# A minibinder against the LcnC peptidase domain

The starting design was a 78-residue minibinder that laid a helix, a strand and neighbouring loops against the Peptidase C39 domain of LcnC, the lactococcin-A transport/processing ATP-binding protein of Lactococcus lactis subsp. lactis. All structures and binding outcomes here were computed, not measured.

Target sequence: QVDEMDCGCAALSMILKSYGTEKSLASLRLLAGTTIEGTSALGIKKAAEILEFSVQALRTDASLFEMKNAPYPFIAHVIKDQKYPHYYVITGANKNSVFIADPDPTIKMTKLSKEAFLSEWTGISLFL

Starting binder sequence: RLRRIARRMLRRFRRNARRFARRMLAALESNGGKNPVEFEILFDDDDEDDTEVVSQEEFMEVLRLMLEELDAEEEEDN

Predicted starting complex, target first:
Amino acid sequence: QVDEMDCGCAALSMILKSYGTEKSLASLRLLAGTTIEGTSALGIKKAAEILEFSVQALRTDASLFEMKNAPYPFIAHVIKDQKYPHYYVITGANKNSVFIADPDPTIKMTKLSKEAFLSEWTGISLFL
Amino acid sequence: RLRRIARRMLRRFRRNARRFARRMLAALESNGGKNPVEFEILFDDDDEDDTEVVSQEEFMEVLRLMLEELDAEEEEDN
Repeated sequence: QVDEMDCGCAALSMILKSYGTEKSLASLRLLAGTTIEGTSALGIKKAAEILEFSVQALRTDASLFEMKNAPYPFIAHVIKDQKYPHYYVITGANKNSVFIADPDPTIKMTKLSKEAFLSEWTGISLFL
Repeated sequence: RLRRIARRMLRRFRRNARRFARRMLAALESNGGKNPVEFEILFDDDDEDDTEVVSQEEFMEVLRLMLEELDAEEEEDN
């Protein structure tokens, strides 16, 4: 019941599925070295690399979300409540909002205001 | 300098390098210069200070160099 432990691996699973690769969360947690404290960006990268995918981490400012044809989907690293690292799959953005895919297998798009998202975003995103 | 950055990124890429480079380059070209994005490329080797800061135009050139290297490899395989 520790969503922070699963969110990074769940995000990776969603993007890998879009490339035609399916791995269980348990397998991804093992490859990523997921602990009770969660999954690091390094762990996500290591898991992807073992599966022969590369992940490039980039830090930017908010102008990334103003790009006309940004390279969606990608993973955004955030700190929720200024305490808890978390990962969102970003599927799009418009002037006022960022669209986030739920890690649930029955993918549901969630909308978050840009102001709320940017208050939590570390500036780091992972691109596959 | 930019060629070294491109080659370093390619050392880490596996099957998705061309897709990444094409998608990112197309995005940056569409964005133009009106609201440029500066990128800090994070290399996850054991060095804590191992990043490269590039402007949007510099990153576009890095991506083009990556594609050139990938194209050269294909020609050699023929």

The binder's first strand paired with the target backbone at Ala57 and Arg59. Its second helix rested Phe20 and Met24 on target Phe127, while the arginine-rich loop before that helix met target Glu49, Glu52, Phe53 and Ser54. Each candidate was made from the current lead, the best design up to that point, and compared with it.

## The arginine-rich loop and the second helix

Candidate 1, p.Arg14Lys in the binder, produced predicted binding about equivalent to that of the starting design. Arginine had leaned on target Glu52 and Phe53. Lysine kept the Glu52 contact and a backbone hydrogen bond to target Ser54 but let go of Phe53, suggesting that either positive side chain served in this setting. The mutation was not kept.

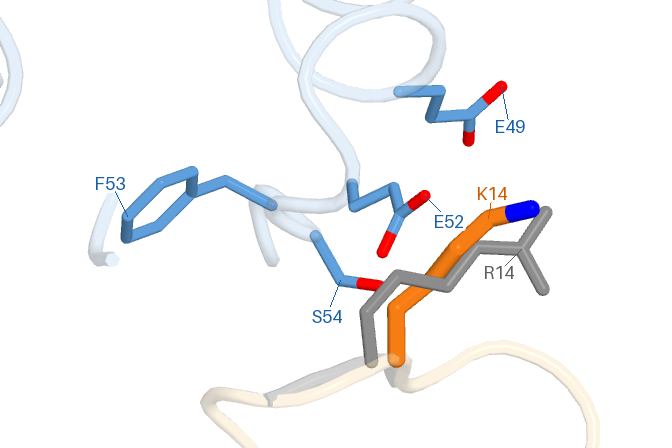
Binder p.Arg14Lys, with the old side chain in gray, the new one in orange, and target Glu49, Glu52, Phe53 and Ser54 in blue. Only one of the repeated predictions is pictured each time, with dashes for its possible hydrogen bonds; the description keeps to bonds found in a majority of the models.

In candidate 2, the p.Arg23Ala change decreased the binder's predicted affinity. Arginine had lain against target Pro71 and hydrogen-bonded to the backbone of Pro71 and Tyr72, whereas alanine only grazed Pro71. Holding this target loop probably took a long side chain able to donate hydrogen bonds. Arg23 stayed.

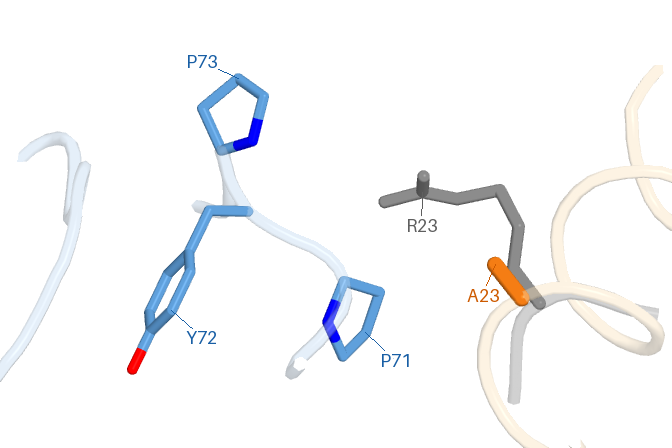
Binder p.Arg23Ala beside target Pro71, Tyr72 and Pro73.

What p.Phe13Val and p.Arg19Leu did to modelled binding in candidate 3 was leave it about as it was. Binder Phe13 had touched target Ser54, and valine also reached Glu49, Glu52 and Phe53, although binder Arg14 lost its hold on Glu52 and Phe53. Leu19 still met target Tyr19 but could not supply arginine's hydrogen bond. Gains and losses may have cancelled, and neither mutation was retained.

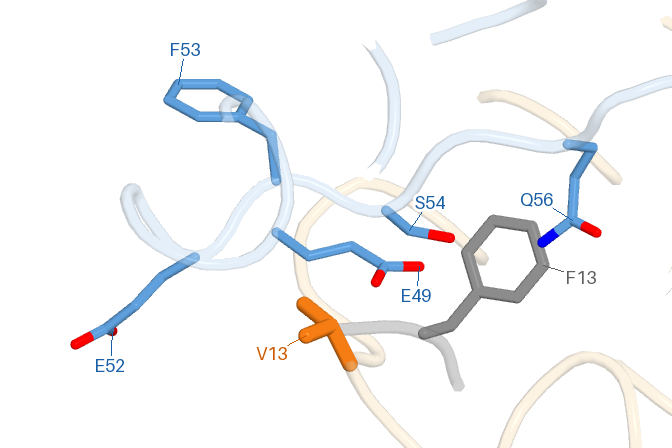
Binder p.Phe13Val with target Glu49, Glu52, Phe53, Ser54 and Gln56.

## The second helix and the loops around the strand

Against the target, p.Met24Arg with p.Asp44Gln made candidate 4 a worse predicted binder. Methionine had rested on target Pro71 and Phe127; arginine kept Pro71 and hydrogen-bonded to the backbone of target Leu128, but left Phe127. Binder position 44 traded target Lys45 for target Leu42. Putting a charge where a nonpolar side chain had covered an aromatic ring was a plausible cost, though the pair could not be separated. Both were dropped.

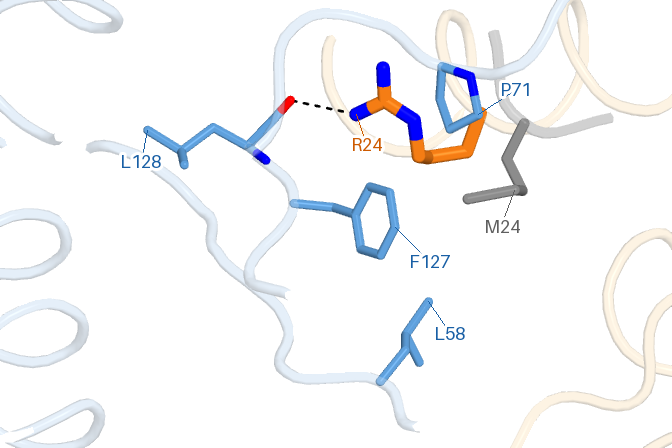
Binder p.Met24Arg among target Leu58, Pro71, Phe127 and Leu128.

Candidate 5 combined p.Arg14Lys, p.Ser30Glu and p.Asp44Leu and, compared with the current lead, produced tighter predicted binding. Where aspartate had touched only target Lys45, Leu44 nestled among target Ala41, Leu42, Lys45 and Ala57. Binder Glu30 preserved serine's hydrogen bond to target Asn69 and added contact with Lys68, while binder Lys14 had no lasting partner. Leucine's fit to a largely nonpolar patch was an appealing explanation, but it was not tested alone. All three mutations entered the current lead.

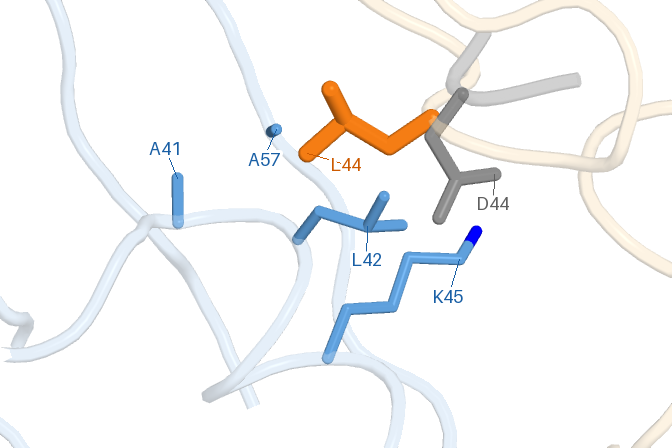
Binder p.Asp44Leu with target Ala41, Leu42, Lys45 and Ala57.

Within the binder, the p.Phe13Tyr, p.Asn31Leu and p.Phe43Glu changes of candidate 6 decreased computed affinity. Tyr13 met target Glu49 and Glu52 as phenylalanine had, and Leu31 added target Glu66 to the existing Met67 contact. Phe43 had made a backbone hydrogen bond to target Lys45, which Glu43 merely brushed. That loss may have contributed, as may the vanished hydrogen bond from binder Arg19 to target Tyr19. The current lead stood.

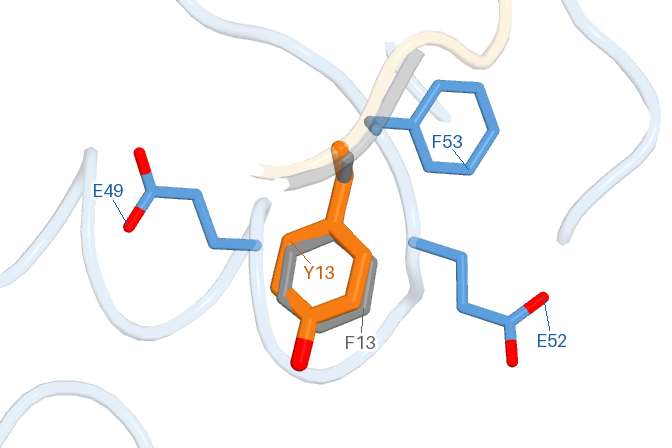
Binder p.Phe13Tyr near target Glu49, Glu52 and Phe53.

The predicted effect of p.Phe13Pro, p.Lys14Arg and p.Asn35Pro in candidate 7 was to leave binding much as it was. Pro13 retained contact with target Glu49 and Glu52, and Arg14, replacing an unengaged lysine, only skimmed target Ser54. Pro35 exchanged a hydrogen bond to target Ser63 for nonpolar contact with Met67. These binder loops appeared to tolerate proline in this combination, but nothing was carried forward.

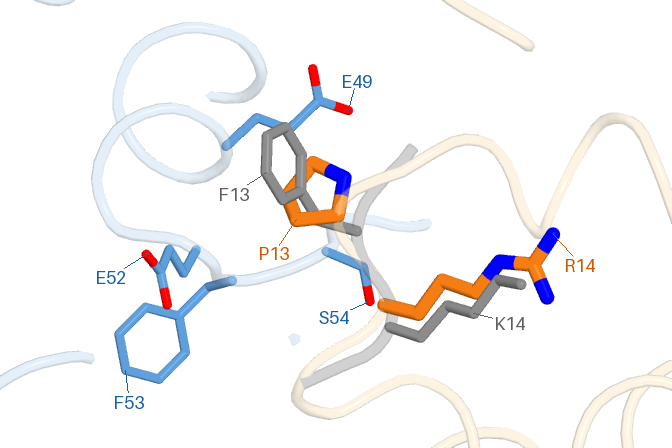
Binder p.Phe13Pro and p.Lys14Arg with target Glu49, Glu52, Phe53 and Ser54.

In candidate 8, p.Val37Met made for an essentially unchanged binder in the prediction. Valine had sat against target Thr60, Ser63, Leu64 and Met67, and methionine kept all but Thr60. The longer hydrophobic side chain seemed to fit without finding anything new to hold, and Val37 remained.

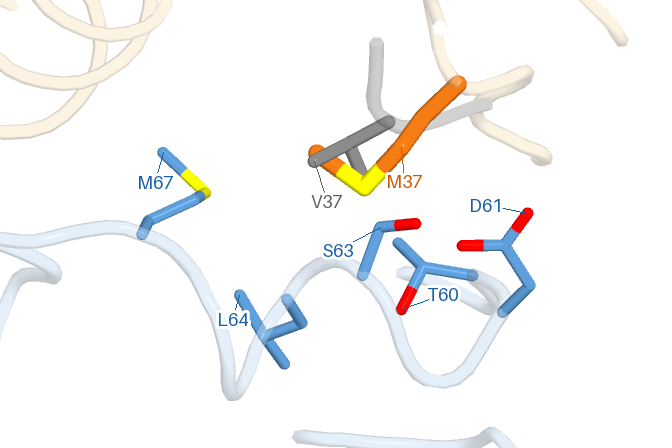
Binder p.Val37Met beside target Thr60, Asp61, Ser63, Leu64 and Met67.

## The strand and the start of the second helix

Candidate 9, carrying p.Ala17Asp and p.Ile41Val, produced modelled binding roughly equivalent to the current lead's. Alanine had made no consistent target contact, whereas Asp17 hydrogen-bonded to target Ser54 and Gln56. Val41 touched target Leu58 as isoleucine had. The smaller strand residue might have offset a polar gain, or both mutations might have mattered little. The pair was set aside.

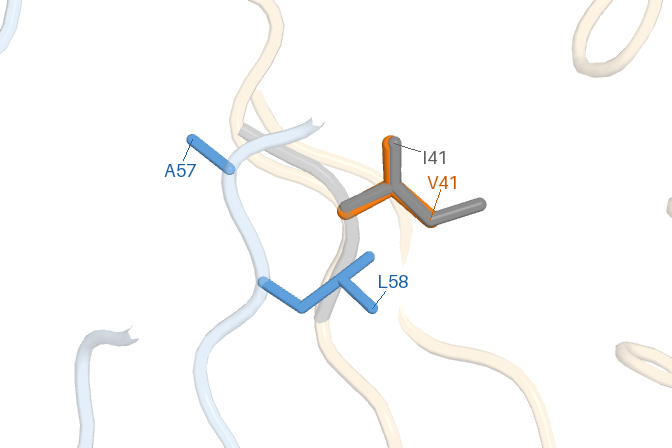
Binder p.Ile41Val with target Ala57 and Leu58.

In candidate 10, the p.Phe39Asn and p.Leu44Tyr changes greatly decreased predicted affinity. Phe39 had covered target Leu58 and Thr60, but the small, polar asparagine scarcely reached Arg59 and Thr60. Tyr44 kept target Ala41, Lys45 and Ala57 while losing target Leu42. Nonpolar contact was thus lost at both ends of the strand, a likely cause that could not be assigned to either mutation alone. Neither was kept.

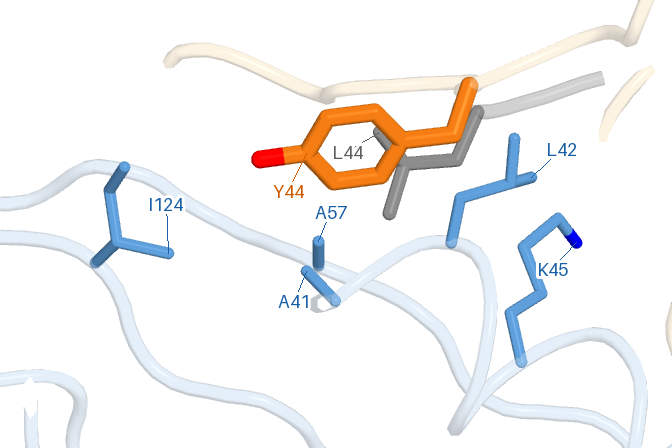
Binder p.Leu44Tyr among target Ala41, Leu42, Lys45, Ala57 and Ile124.

What p.Ala17Asp and p.Asp46Pro did to computed binding in candidate 11 was strengthen it slightly. Neither old residue had engaged the target consistently. Asp17 now hydrogen-bonded to target Ser54, Pro46 lightly touched target Leu42, and binder Lys14 settled against target Glu52, Phe53 and Ser54. The new hydrogen bond or a stiffer loop could have helped, but neither mutation was isolated. Both joined the current lead.

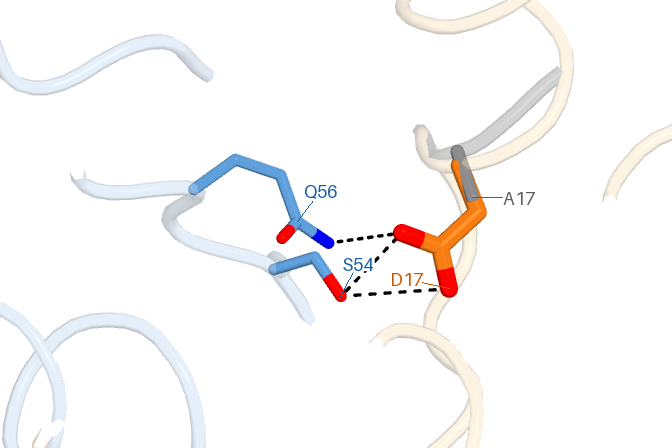
Binder p.Ala17Asp with target Ser54 and Gln56.

Against the target, p.Ile41Val and p.Leu42Ile made candidate 12 a worse binder as modelled. Val41 still met target Leu58. Binder Ile42 kept the backbone pairing with target Ala57 and the contact with Ile124, and gained a backbone hydrogen bond to Gln56, but lost leucine's contact with Arg59. These modest shifts did not clearly explain the decline, although side-chain shape along the strand may have mattered. Both mutations were discarded.

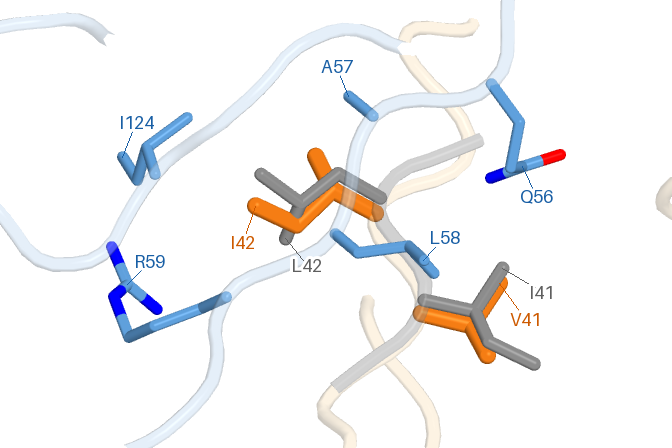
Binder p.Leu42Ile and p.Ile41Val along target Gln56, Ala57, Leu58, Arg59 and Ile124.

## The junction of loop and helix

Candidate 13 introduced p.Asn16Tyr, p.Met24Glu and p.Asn35Ser and produced far looser predicted binding than the current lead. Asn16 had fitted against target Phe53, Ser54 and Leu128 and hydrogen-bonded to the Ser54 backbone; the bulky tyrosine only glanced off Glu52. Glu24 kept target Pro71 but lost Phe127, as Arg24 had, and Ser35 gave up a faint contact with target Ser63. Losing the asparagine anchor and charging a nonpolar site were both plausible causes. None of the mutations was retained.

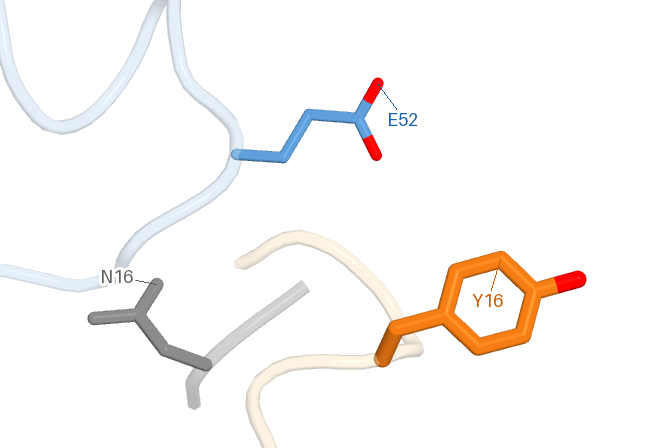
Binder p.Asn16Tyr near target Glu52, with the old binder laid onto the new pose.

Within the binder, the p.Lys14Arg, p.Asn35Pro and p.Ile41Val changes of candidate 14 decreased expected affinity. Lysine had contacted target Glu49, Glu52, Phe53 and Ser54, but arginine found no stable partner in this pose, and binder Asn16 lost its hydrogen bond to the target Ser54 backbone. Pro35 rested on target Ser63 and Glu66, where asparagine had only brushed Ser63, and Val41 stayed on target Leu58. The loosened junction may have outweighed the proline's contacts. The current lead was unchanged.

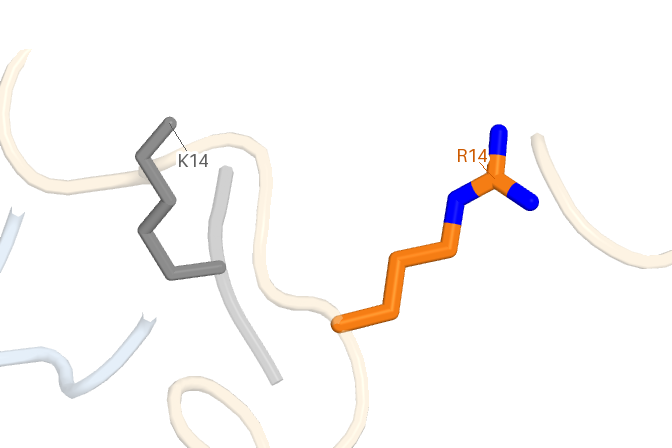
Binder p.Lys14Arg, with the old binder laid onto the new pose and no target residue close enough to be drawn.

What p.Lys14Arg alone did to predicted binding, in candidate 15, was strengthen it slightly. Arginine kept lysine's contacts with target Glu49, Glu52, Phe53 and Ser54 and formed a salt bridge with Glu49. Binder Arg12 lost its own bridge to that glutamate, perhaps limiting the gain. The advantage seemed to depend on context, since the two residues had been interchangeable in candidate 1. It also suggested that candidate 14 had suffered from its other mutations or from the combination. Arg14 returned to the current lead.

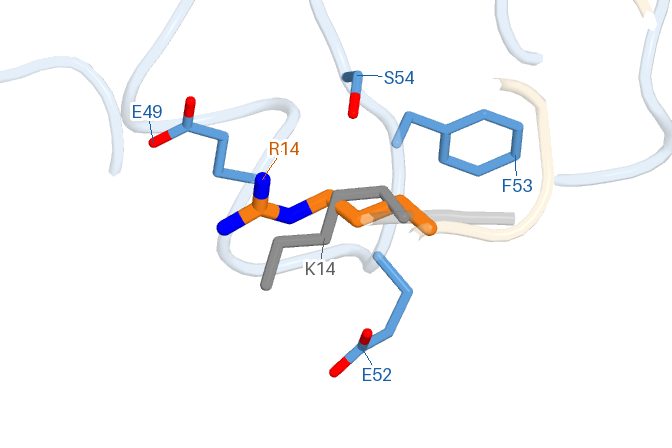
Binder p.Lys14Arg with target Glu49, Glu52, Phe53 and Ser54.

## The strand and its entry loop

In candidate 16, p.Ile41Gly made for a worse predicted binder. Glycine formed a backbone hydrogen bond with target Arg59 but had no side chain to replace isoleucine against Leu58. Binder Arg14 also came away from target Glu49, Glu52 and Phe53. Lost packing and glycine's poor strand propensity probably both counted, and Ile41 stayed.

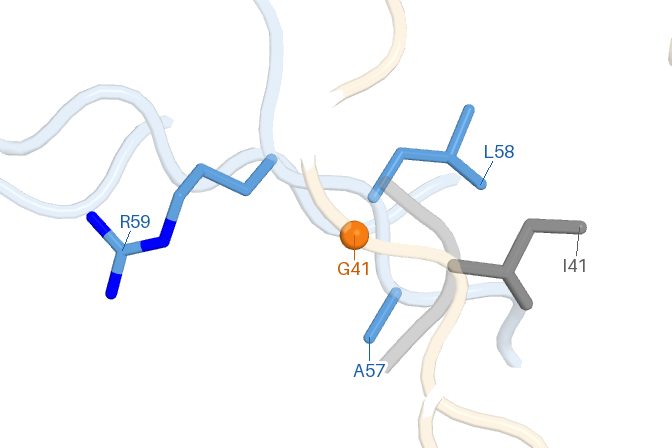
Binder p.Ile41Gly beside target Ala57, Leu58 and Arg59.

Candidate 17, with p.Val37Met and p.Leu42Ile, produced slightly looser computed binding than the current lead. Met37 held target Ser63 and Leu64 but lost valine's contacts with Thr60 and Met67. Ile42 matched leucine's contacts with target Ala57 and Ile124, yet binder Phe39 left target Leu58 and binder Leu44 left target Leu42. Methionine alone had been neutral in an earlier background, and Ile42 had also figured in candidate 12, which cast some suspicion on the isoleucine. Neither was kept.

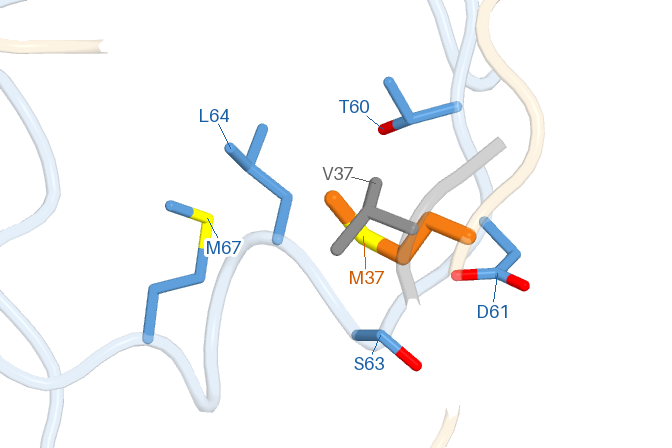
Binder p.Val37Met with target Thr60, Asp61, Ser63, Leu64 and Met67.

## The whole interface

The best design overall was candidate 15, which differed from the start by p.Ala17Asp, p.Ser30Glu, p.Asp44Leu and p.Asp46Pro. It was predicted to bind far better than the starting design, with moderate confidence in the modelled interface.

Final binder sequence: RLRRIARRMLRRFRRNDRRFARRMLAALEENGGKNPVEFEILFLDPDEDDTEVVSQEEFMEVLRLMLEELDAEEEEDN

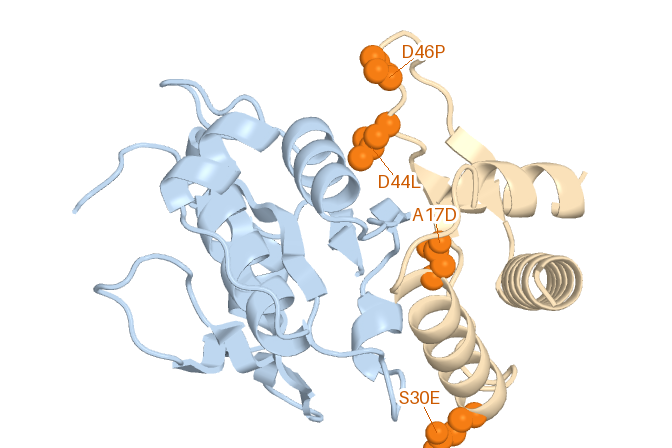
The final complex, with the target in pale blue, the binder in pale orange and the side chains that differ from the start as orange spheres.

The predictions favored a binder strand paired with target Ala57 and Arg59 and lined with hydrophobic side chains: Phe39 and Ile41 over target Leu58, and binder Leu42 against target Ala57 and Ile124. On its flanks they favored valine or methionine at binder position 37 and leucine at 44, facing the patch around target Ala41 and Leu42.

Along the binder's second helix, they favored the compact hydrogen-bonding residues Asn16 and Asp17 at target Ser54, nonpolar Met24 on target Phe127, and long Arg23 reaching the target backbone at Tyr72. Arg14 held a slight edge beside target Glu49 in the final background, while binder Glu30 and Pro46 accompanied gains without being shown to cause them.

The clearest changes to avoid, according to the predictions, were stripping the side chains from binder Arg23 or Ile41. Charge at binder position 24, tyrosine at 16 or 44, asparagine at 39, isoleucine at 42 and glutamate at 43 were also disfavored, though each was seen only alongside other mutations.